The binder covered a surface of strands and loops on the molybdopterin synthase sulfur carrier subunit from Agaricomycetes, where nonpolar side chains lay alongside a group of acidic ones. All structures described here were computed, and every statement about binding rests on a prediction for the interface rather than on a measurement.

Target sequence: MTTPISSTPSASPPPPTITVLYFAGASTATGLTTEAVALPSTPLPLAELGALLAARHPHTNFSAVLAQSGWAVDEEMVDDPRAVVLKGGEEVAVICPVSGG

Starting minibinder, 92 residues: DPSEEEAEKLMEFLLSIYQGKQEVFKELKKKGEASAYKGLFKILTKSLEEAEERIKKIPSDLKKELEKLFRIHKRFNERVGKLMEEIEKENQ

In silico complex, binder last:
Amino acid sequence: MTTPISSTPSASPPPPTITVLYFAGASTATGLTTEAVALPSTPLPLAELGALLAARHPHTNFSAVLAQSGWAVDEEMVDDPRAVVLKGGEEVAVICPVSGG
Amino acid sequence: DPSEEEAEKLMEFLLSIYQGKQEVFKELKKKGEASAYKGLFKILTKSLEEAEERIKKIPSDLKKELEKLFRIHKRFNERVGKLMEEIEKENQ
């Protein structure tokens, strides 16, 4: 006797996510050392991630910190964020300045 | 707790030498001249090595964050070193 047909999953797969790392002034501004962030689309240009992160922390100085920050993706320094895209699963570090956030 | 203060200071120190190295990298790419920056690069590299030893000893909850920032910094240091070598070969 054949087994019953397996039920299909009842929900869409979750969107791809990245892990964002915060240090020093960026961590102070967000109150976090890490944050899981769902990507609204893939591929997502790294240059667009800043606006998404700023929108998640609207009543802080984080947007100002972020405007002065560099990026690293999967431990590699990013020279030009316009040249990098995110697909999910990346570890993205906000490399903030020292001087007053 | 003094170890938490030390972790915070070490975090800021790592960021400050990273910024110094970003300036060296930018100038190397712009000018194609390595000799003026060799001394500074050695100082920044030694500072990074000293920071590694401090991270190993730290009992702070921030140790994992410090290790992540250090690994980013170490890979960038290697990139700057390679660029300096490339420039020196081009200037032979």
């Amino acid at each position: 006797m054949t087994t019953p047909i397996s039920s299909t999953p009842s929900a869409s797969p979750p969107p791809p996510t990245i892990t964002v790392l915060y240090f020093a002034g960026a961590s102070t501004a967000t109150g976090l050392t890490t944050e899981a962030v769902a990507l609204p689309s893939t591929p997502l240009p790294l240059a667009e991630l800043g606006a998404l992160l700023a929108a998640r922390h609207p009543h802080t100085n984080f947007s100002a910190v972020l405007a002065q920050s560099g990026w690293a993706v999967d431990e590699e320094m990013v020279d030009d964020p316009r040249a990098v895209v995110l697909k999910g699963g990346e570890e993205v570090a906000v490399i903030c300045p020292v001087s007053g956030g | 707790d003094p170890s938490e203060e030390e972790a915070e200071k070490l975090m800021e120190f790592l960021l400050s030498i990273y910024q110094g190295k970003q300036e060296v990298f930018k100038e190397l790419k712009k000018k194609g001249e390595a000799s003026a920056y060799k001394g500074l690069f050695k100082i920044l590299t030694k500072s990074l090595e000293e920071a590694e030893e401090r991270i190993k000893k730290i009992p702070s909850d921030l140790k994992k964050e410090l290790e992540k920032l250090f690994r980013i910094h170490k890979r960038f240091n290697e990139r700057v070193g390679k660029l300096m070598e490339e420039i020196e070969k081009e200037n032979q």

In the starting model, binder helix 1 lay against target F23, A24, I95 and V98, while helix 2 reached target M77 and D79. Helix 4 shared several of these nonpolar partners and formed salt bridges to target E75, E76 and E91. Each trial made one substitution in the current lead, meaning the best design up to that point.

## Trial 1: L15I

Binder L15, in helix 1, only grazed target A24, I95, C96 and V98 before its replacement by isoleucine. Versus the starting design, L15I was predicted to bind far worse, and it was dropped. The variant could not be placed reliably on the target. Such light contacts hardly explained the loss, although branching next to the backbone may have disturbed the helix or its packing.

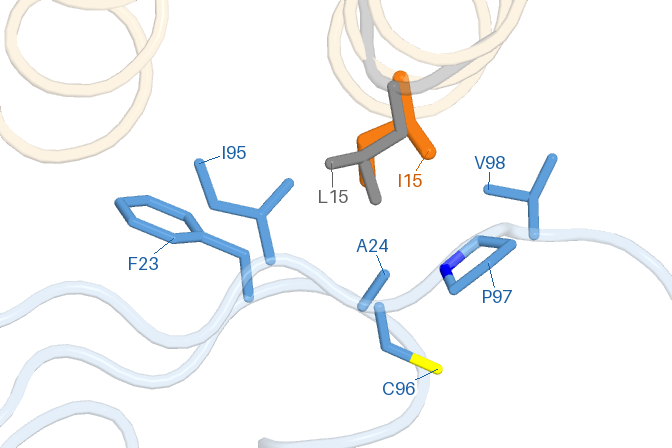
Binder L15I with target F23, A24, I95, C96, P97 and V98, showing the old side chain in gray, the new one in orange and target residues in blue. Throughout, dashed lines are the polar contacts of just the one model drawn; the text goes by what most predictions agree on, which may be fewer bonds.

## Trial 2: R71N

Asparagine replaced binder R71 in helix 4, which had formed a salt bridge with target E75. With R71N, the binder was expected to hold the target about as strongly, so arginine was kept.

N71 still rested against target E75. Binder Y18 gained contact with target G70, and binder Y18 and Q22 hydrogen-bonded to the target backbone at W71 and V78, respectively. Meanwhile, binder M11 left target A24, binder F25 left target M77, and binder E65 lost its hydrogen bond to target T33. These gains and losses may have cancelled.

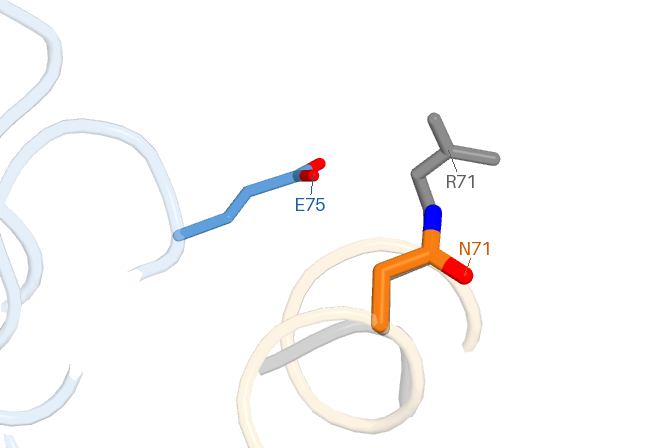
Binder R71N beside target E75.

## Trial 3: I72L

Binder I72, in helix 4, sat against target A72, E75 and I95 and was changed to leucine. Predicted binding fell sharply with I72L, and isoleucine stayed. No dependable model of the complex emerged. Because the two side chains are equal in size and similarly nonpolar, the result suggested that shape mattered at this site.

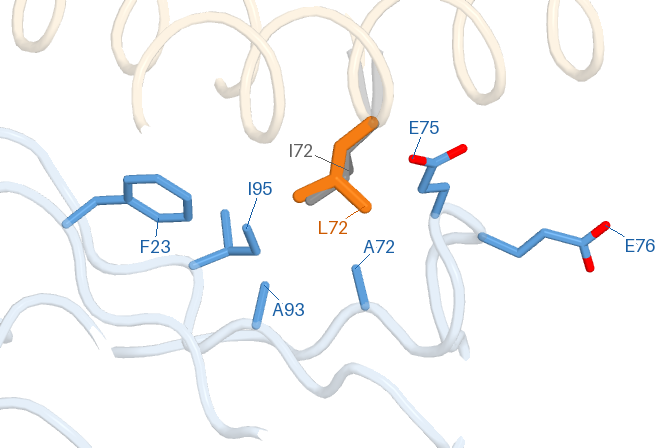
Binder I72L among target F23, A72, E75, E76, A93 and I95.

## Trial 4: E12D

E12D shortened an acidic side chain in binder helix 1 that touched target V98. The substitution left predicted affinity essentially unaltered and was not adopted. D12 still met V98, so the extra methylene of glutamate appeared unnecessary for this contact.

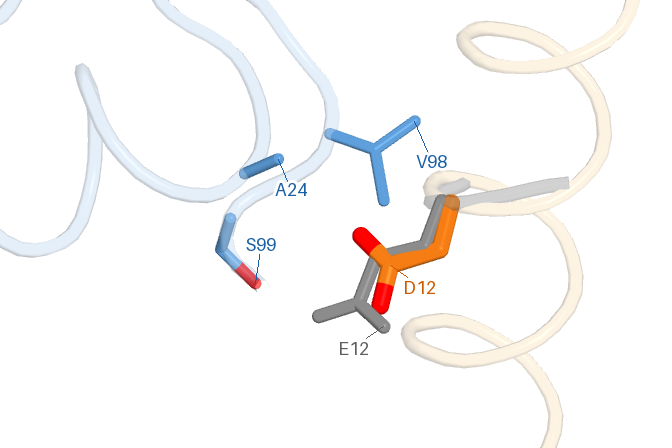
Binder E12D with target A24, V98 and S99.

## Trial 5: R71F

Phenylalanine took the place of binder R71, the helix 4 partner of target E75. Compared with the current lead, R71F bound far worse in the prediction and was discarded. Its placement on the target was uncertain. Since asparagine had been tolerated, loss of charge alone was an unlikely cause; a rigid nonpolar ring probably suited the neighboring carboxylate less well than either polar side chain.

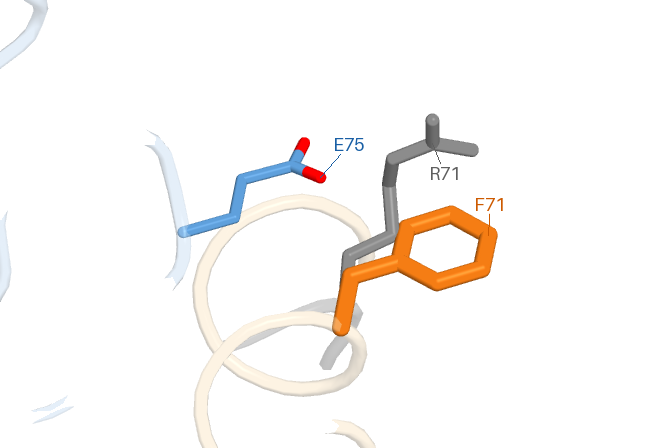
Binder R71F beside target E75.

## Trial 6: R75I

Binder R75, in helix 4, lay against target E75 and E76 and formed a salt bridge with the latter. Once it was changed to isoleucine, the binder was expected to bind much less strongly, and arginine was retained. The model gave no trustworthy bound arrangement. A short nonpolar side chain was presumably a poor match for this acidic loop, lacking both the reach and the charge of arginine.

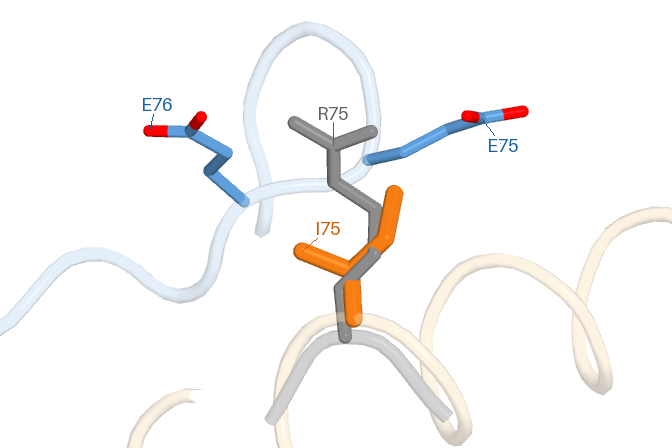
Binder R75I with target E75 and E76.

## Trial 7: K29S

Serine replaced binder K29 in helix 2, which had made a salt bridge to target D79. Computed binding dropped steeply with K29S, leaving the current lead in place. S29 had no stable partner on the target, and binder F25 shifted from target M77 to D79. The lost charge pair or the altered packing could have contributed, but this trial did not separate them.

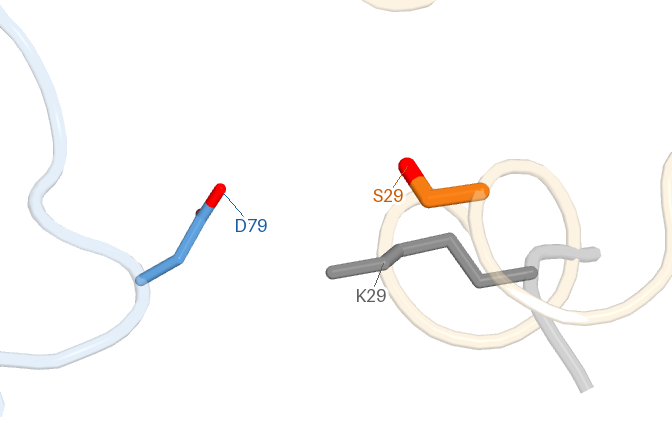
Binder K29S near target D79.

## Trial 8: L15K

L15K put lysine in binder helix 1 where leucine had brushed target A24, I95, C96 and V98. The change greatly decreased predicted affinity and was rejected. No reliable complex was obtained. A charge would plausibly be costly among these nonpolar neighbors, and together with L15I the result suggested that leucine fitted more specifically than its light contacts implied.

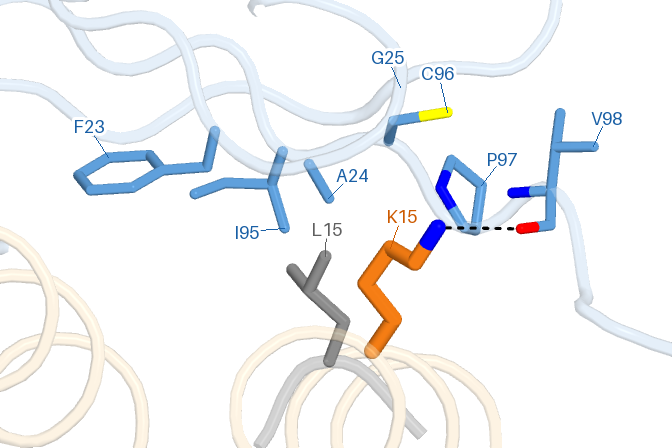
Binder L15K with target F23, A24, G25 and I95 through V98.

## Trial 9: M11Y

Binder M11, which rested on target F23 and A24 from helix 1, became tyrosine. Relative to the current lead, M11Y was predicted to bind far more weakly and was not kept. Its contacts could not be assigned with confidence. The bulky, rigid ring may not have fitted the space that flexible methionine had occupied.

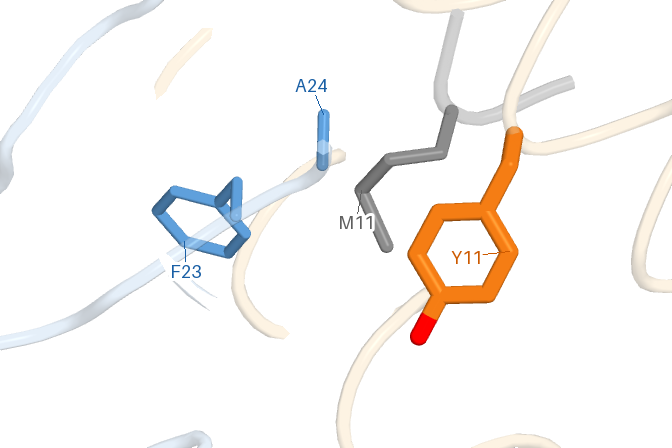
Binder M11Y with target F23 and A24.

## Trial 10: E65Q

Binder E65, in helix 4, touched target T33 and hydrogen-bonded to it. With glutamine in its place, the binder was predicted to bind more strongly, and the E65Q variant became the current lead.

Q65 formed hydrogen bonds to the backbone of target Y22 and T33 and lay against target F23 and T33. An amide can donate hydrogen bonds as well as accept them, which may have suited the exposed backbone better than a carboxylate did. Removing a negative charge near an acidic surface could also have helped.

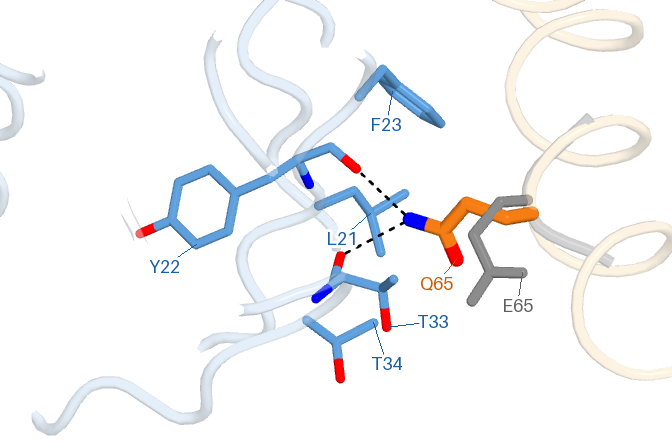
Binder E65Q with target L21, Y22, F23, T33 and T34.

## Trial 11: K29H

In the design carrying E65Q, histidine replaced binder K29, the helix 2 salt-bridge partner of target D79. Predicted binding stayed about level, and lysine was kept.

H29 made no lasting target contact. Binder I72 gained target M77, while binder F25 lost it and binder M11 lost target A24. Because histidine also gave up the salt bridge, that loss alone seemed insufficient to explain K29S, although the two trials began from different designs.

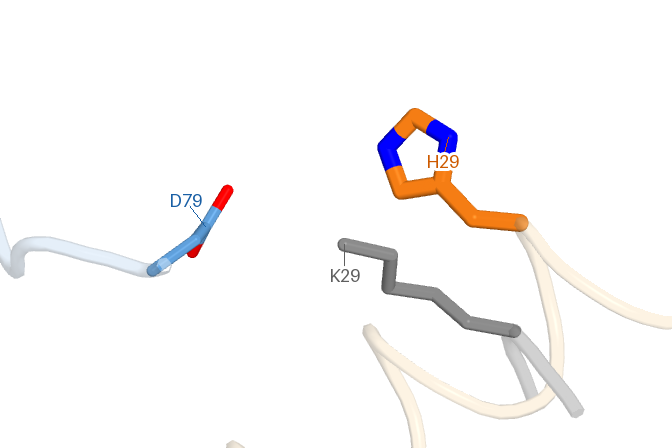
Binder K29H near target D79.

## Trial 12: M11K

Lysine was substituted for binder M11, the helix 1 neighbor of target F23 and A24. M11K lowered computed affinity and was set aside. K11 only skimmed F23, and binder Q65 lost its hydrogen bond to the backbone of target Y22. Although lysine is flexible like methionine, its charged tip probably made it a poorer partner for this nonpolar patch.

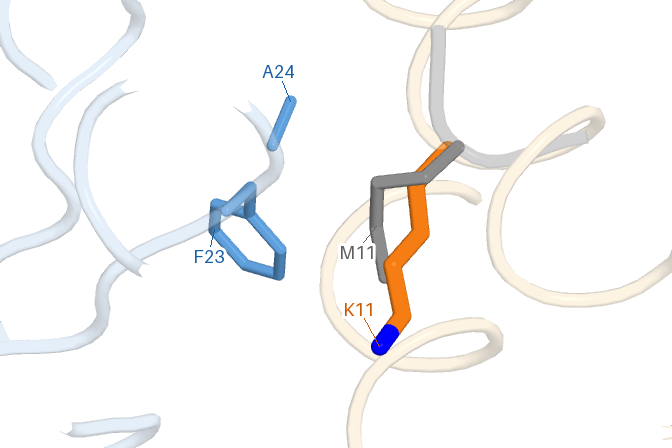
Binder M11K with target F23 and A24.

## Trial 13: L14I

Binder L14, a helix 1 residue with no persistent target contact, was changed to isoleucine. Versus the current lead, L14I was predicted to bind better, and it was carried forward with E65Q.

I14 likewise lacked a steady target partner. Binder Q19, however, now touched target P97 and hydrogen-bonded to the backbone of V98, and binder I72 reached target M77. Binder Y18 and F25 lost contact with target I95 and M77, respectively, and the salt bridge from binder K29 to target D79 disappeared. The benefit was probably indirect, perhaps arising from a shift in how the binder helices packed together.

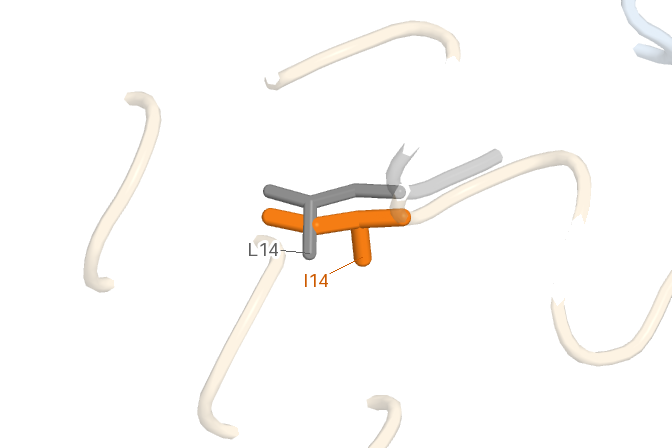
Binder L14I, with no target residue close enough to be drawn.

## Trial 14: I72Y

Tyrosine replaced binder I72 in helix 4, by then in contact with target A72, E75, M77 and I95. With I72Y, the binder was expected to hold the target far less strongly, and the current lead stood. No credible binding position was found. The large ring likely crowded a site that had not accommodated even leucine.

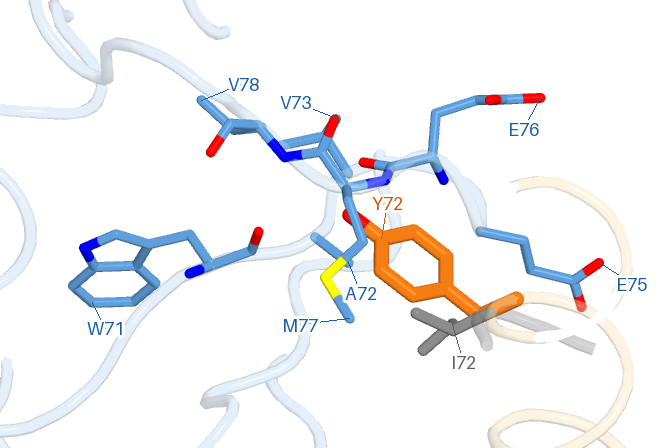
Binder I72Y laid onto the earlier design's pose, with target W71, A72, V73 and E75 through V78.

## Trial 15: Q19L

Binder Q19, a loop residue touching target P97 and hydrogen-bonded to the backbone of V98, became leucine. Modelled binding held roughly steady, and glutamine remained. L19 kept the P97 contact without the hydrogen bond, and binder Q65 lost its bond to the backbone of target Y22. Either these bonds contributed little, or nonpolar contact with the proline made up for them.

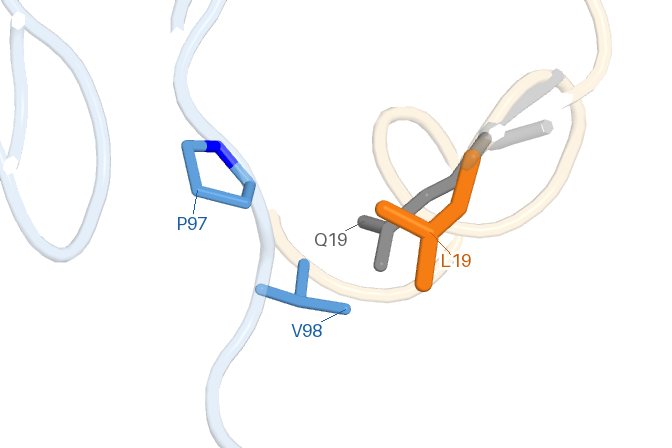
Binder Q19L with target P97 and V98.

## Trial 16: M11V

Valine replaced binder M11 in helix 1, which still lay on target F23 and A24. M11V increased predicted affinity and joined L14I/E65Q in the current lead.

V11 touched only F23, and binder H73 gained contact with target I95. Binder Q65 lost both its contact with target F23 and its hydrogen bond to the backbone of target Y22. Given the results for tyrosine and lysine, a compact nonpolar side chain seemed to suit this position, possibly by letting helix 4 settle differently.

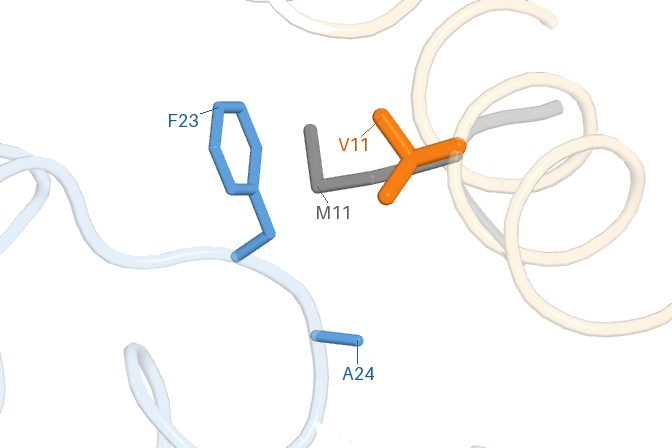
Binder M11V with target F23 and A24.

## Trial 17: A36P

Proline replaced binder A36, a helix 3 residue with no sustained target contact. Against the current lead, A36P was predicted to bind about equally well and was not adopted. P36 also had no regular target partner, although binder L15 gained contact with target I95. Proline often disrupts helices, but this position outside the interface apparently tolerated it.

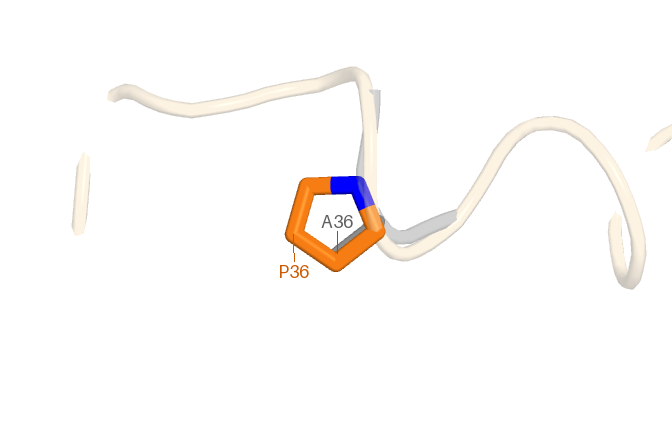
Binder A36P, with no target residue near enough to be shown.

## The final design

The best design overall carried M11V/L14I/E65Q. It was predicted to bind far better than the starting design, and its interface was modelled with confidence.

Final sequence: DPSEEEAEKLVEFILSIYQGKQEVFKELKKKGEASAYKGLFKILTKSLEEAEERIKKIPSDLKKQLEKLFRIHKRFNERVGKLMEEIEKENQ

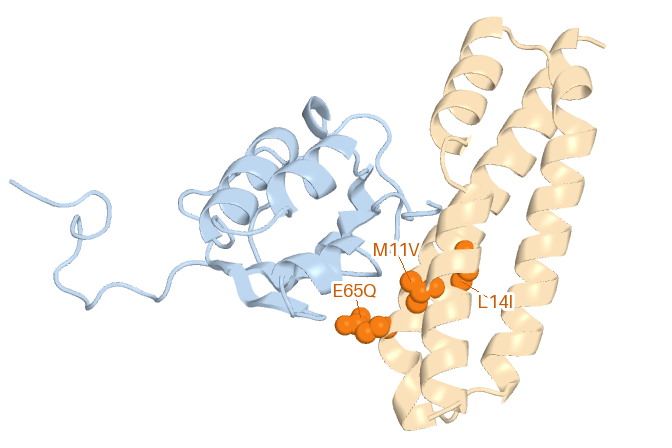
The whole final complex, with the target in pale blue, the binder in pale orange and the side chains that differ from the start as orange spheres.

The predictions favored closely fitted nonpolar side chains over target F23, M77, I95 and V98. Binder I72 met target A72, E75, M77 and I95, and neither leucine nor tyrosine could replace it. Binder position 11 did best with valine against target F23, whereas tyrosine and lysine were disfavored. Binder L15, which ended against target V98, tolerated neither isoleucine nor lysine. Binder L69, H73 and F76 also covered this surface but were not varied.

Along the acidic part of the target, the predictions favored basic or polar partners. In the final model, binder K68 paired with target E91, binder R71 and R75 with target E75, and binder R79 and, once again, K29 with target D79. Nonpolar replacements at binder positions 71 and 75 fared very poorly, although asparagine served at 71. Binder position 29 accepted histidine but not serine, a difference the contacts did not explain.

Elsewhere on the binder, positions 12, 19 and 36 tolerated the substitutions tried, and isoleucine was preferred at 14 despite lacking a steady target contact. Overall, the predictions favored a neutral amide at binder position 65 facing the backbone of target T33, well-fitted aliphatic side chains at 11, 15 and 72, and arginine at 75. They argued against aromatic rings at 11, 71 and 72 and against lysine on the nonpolar patch.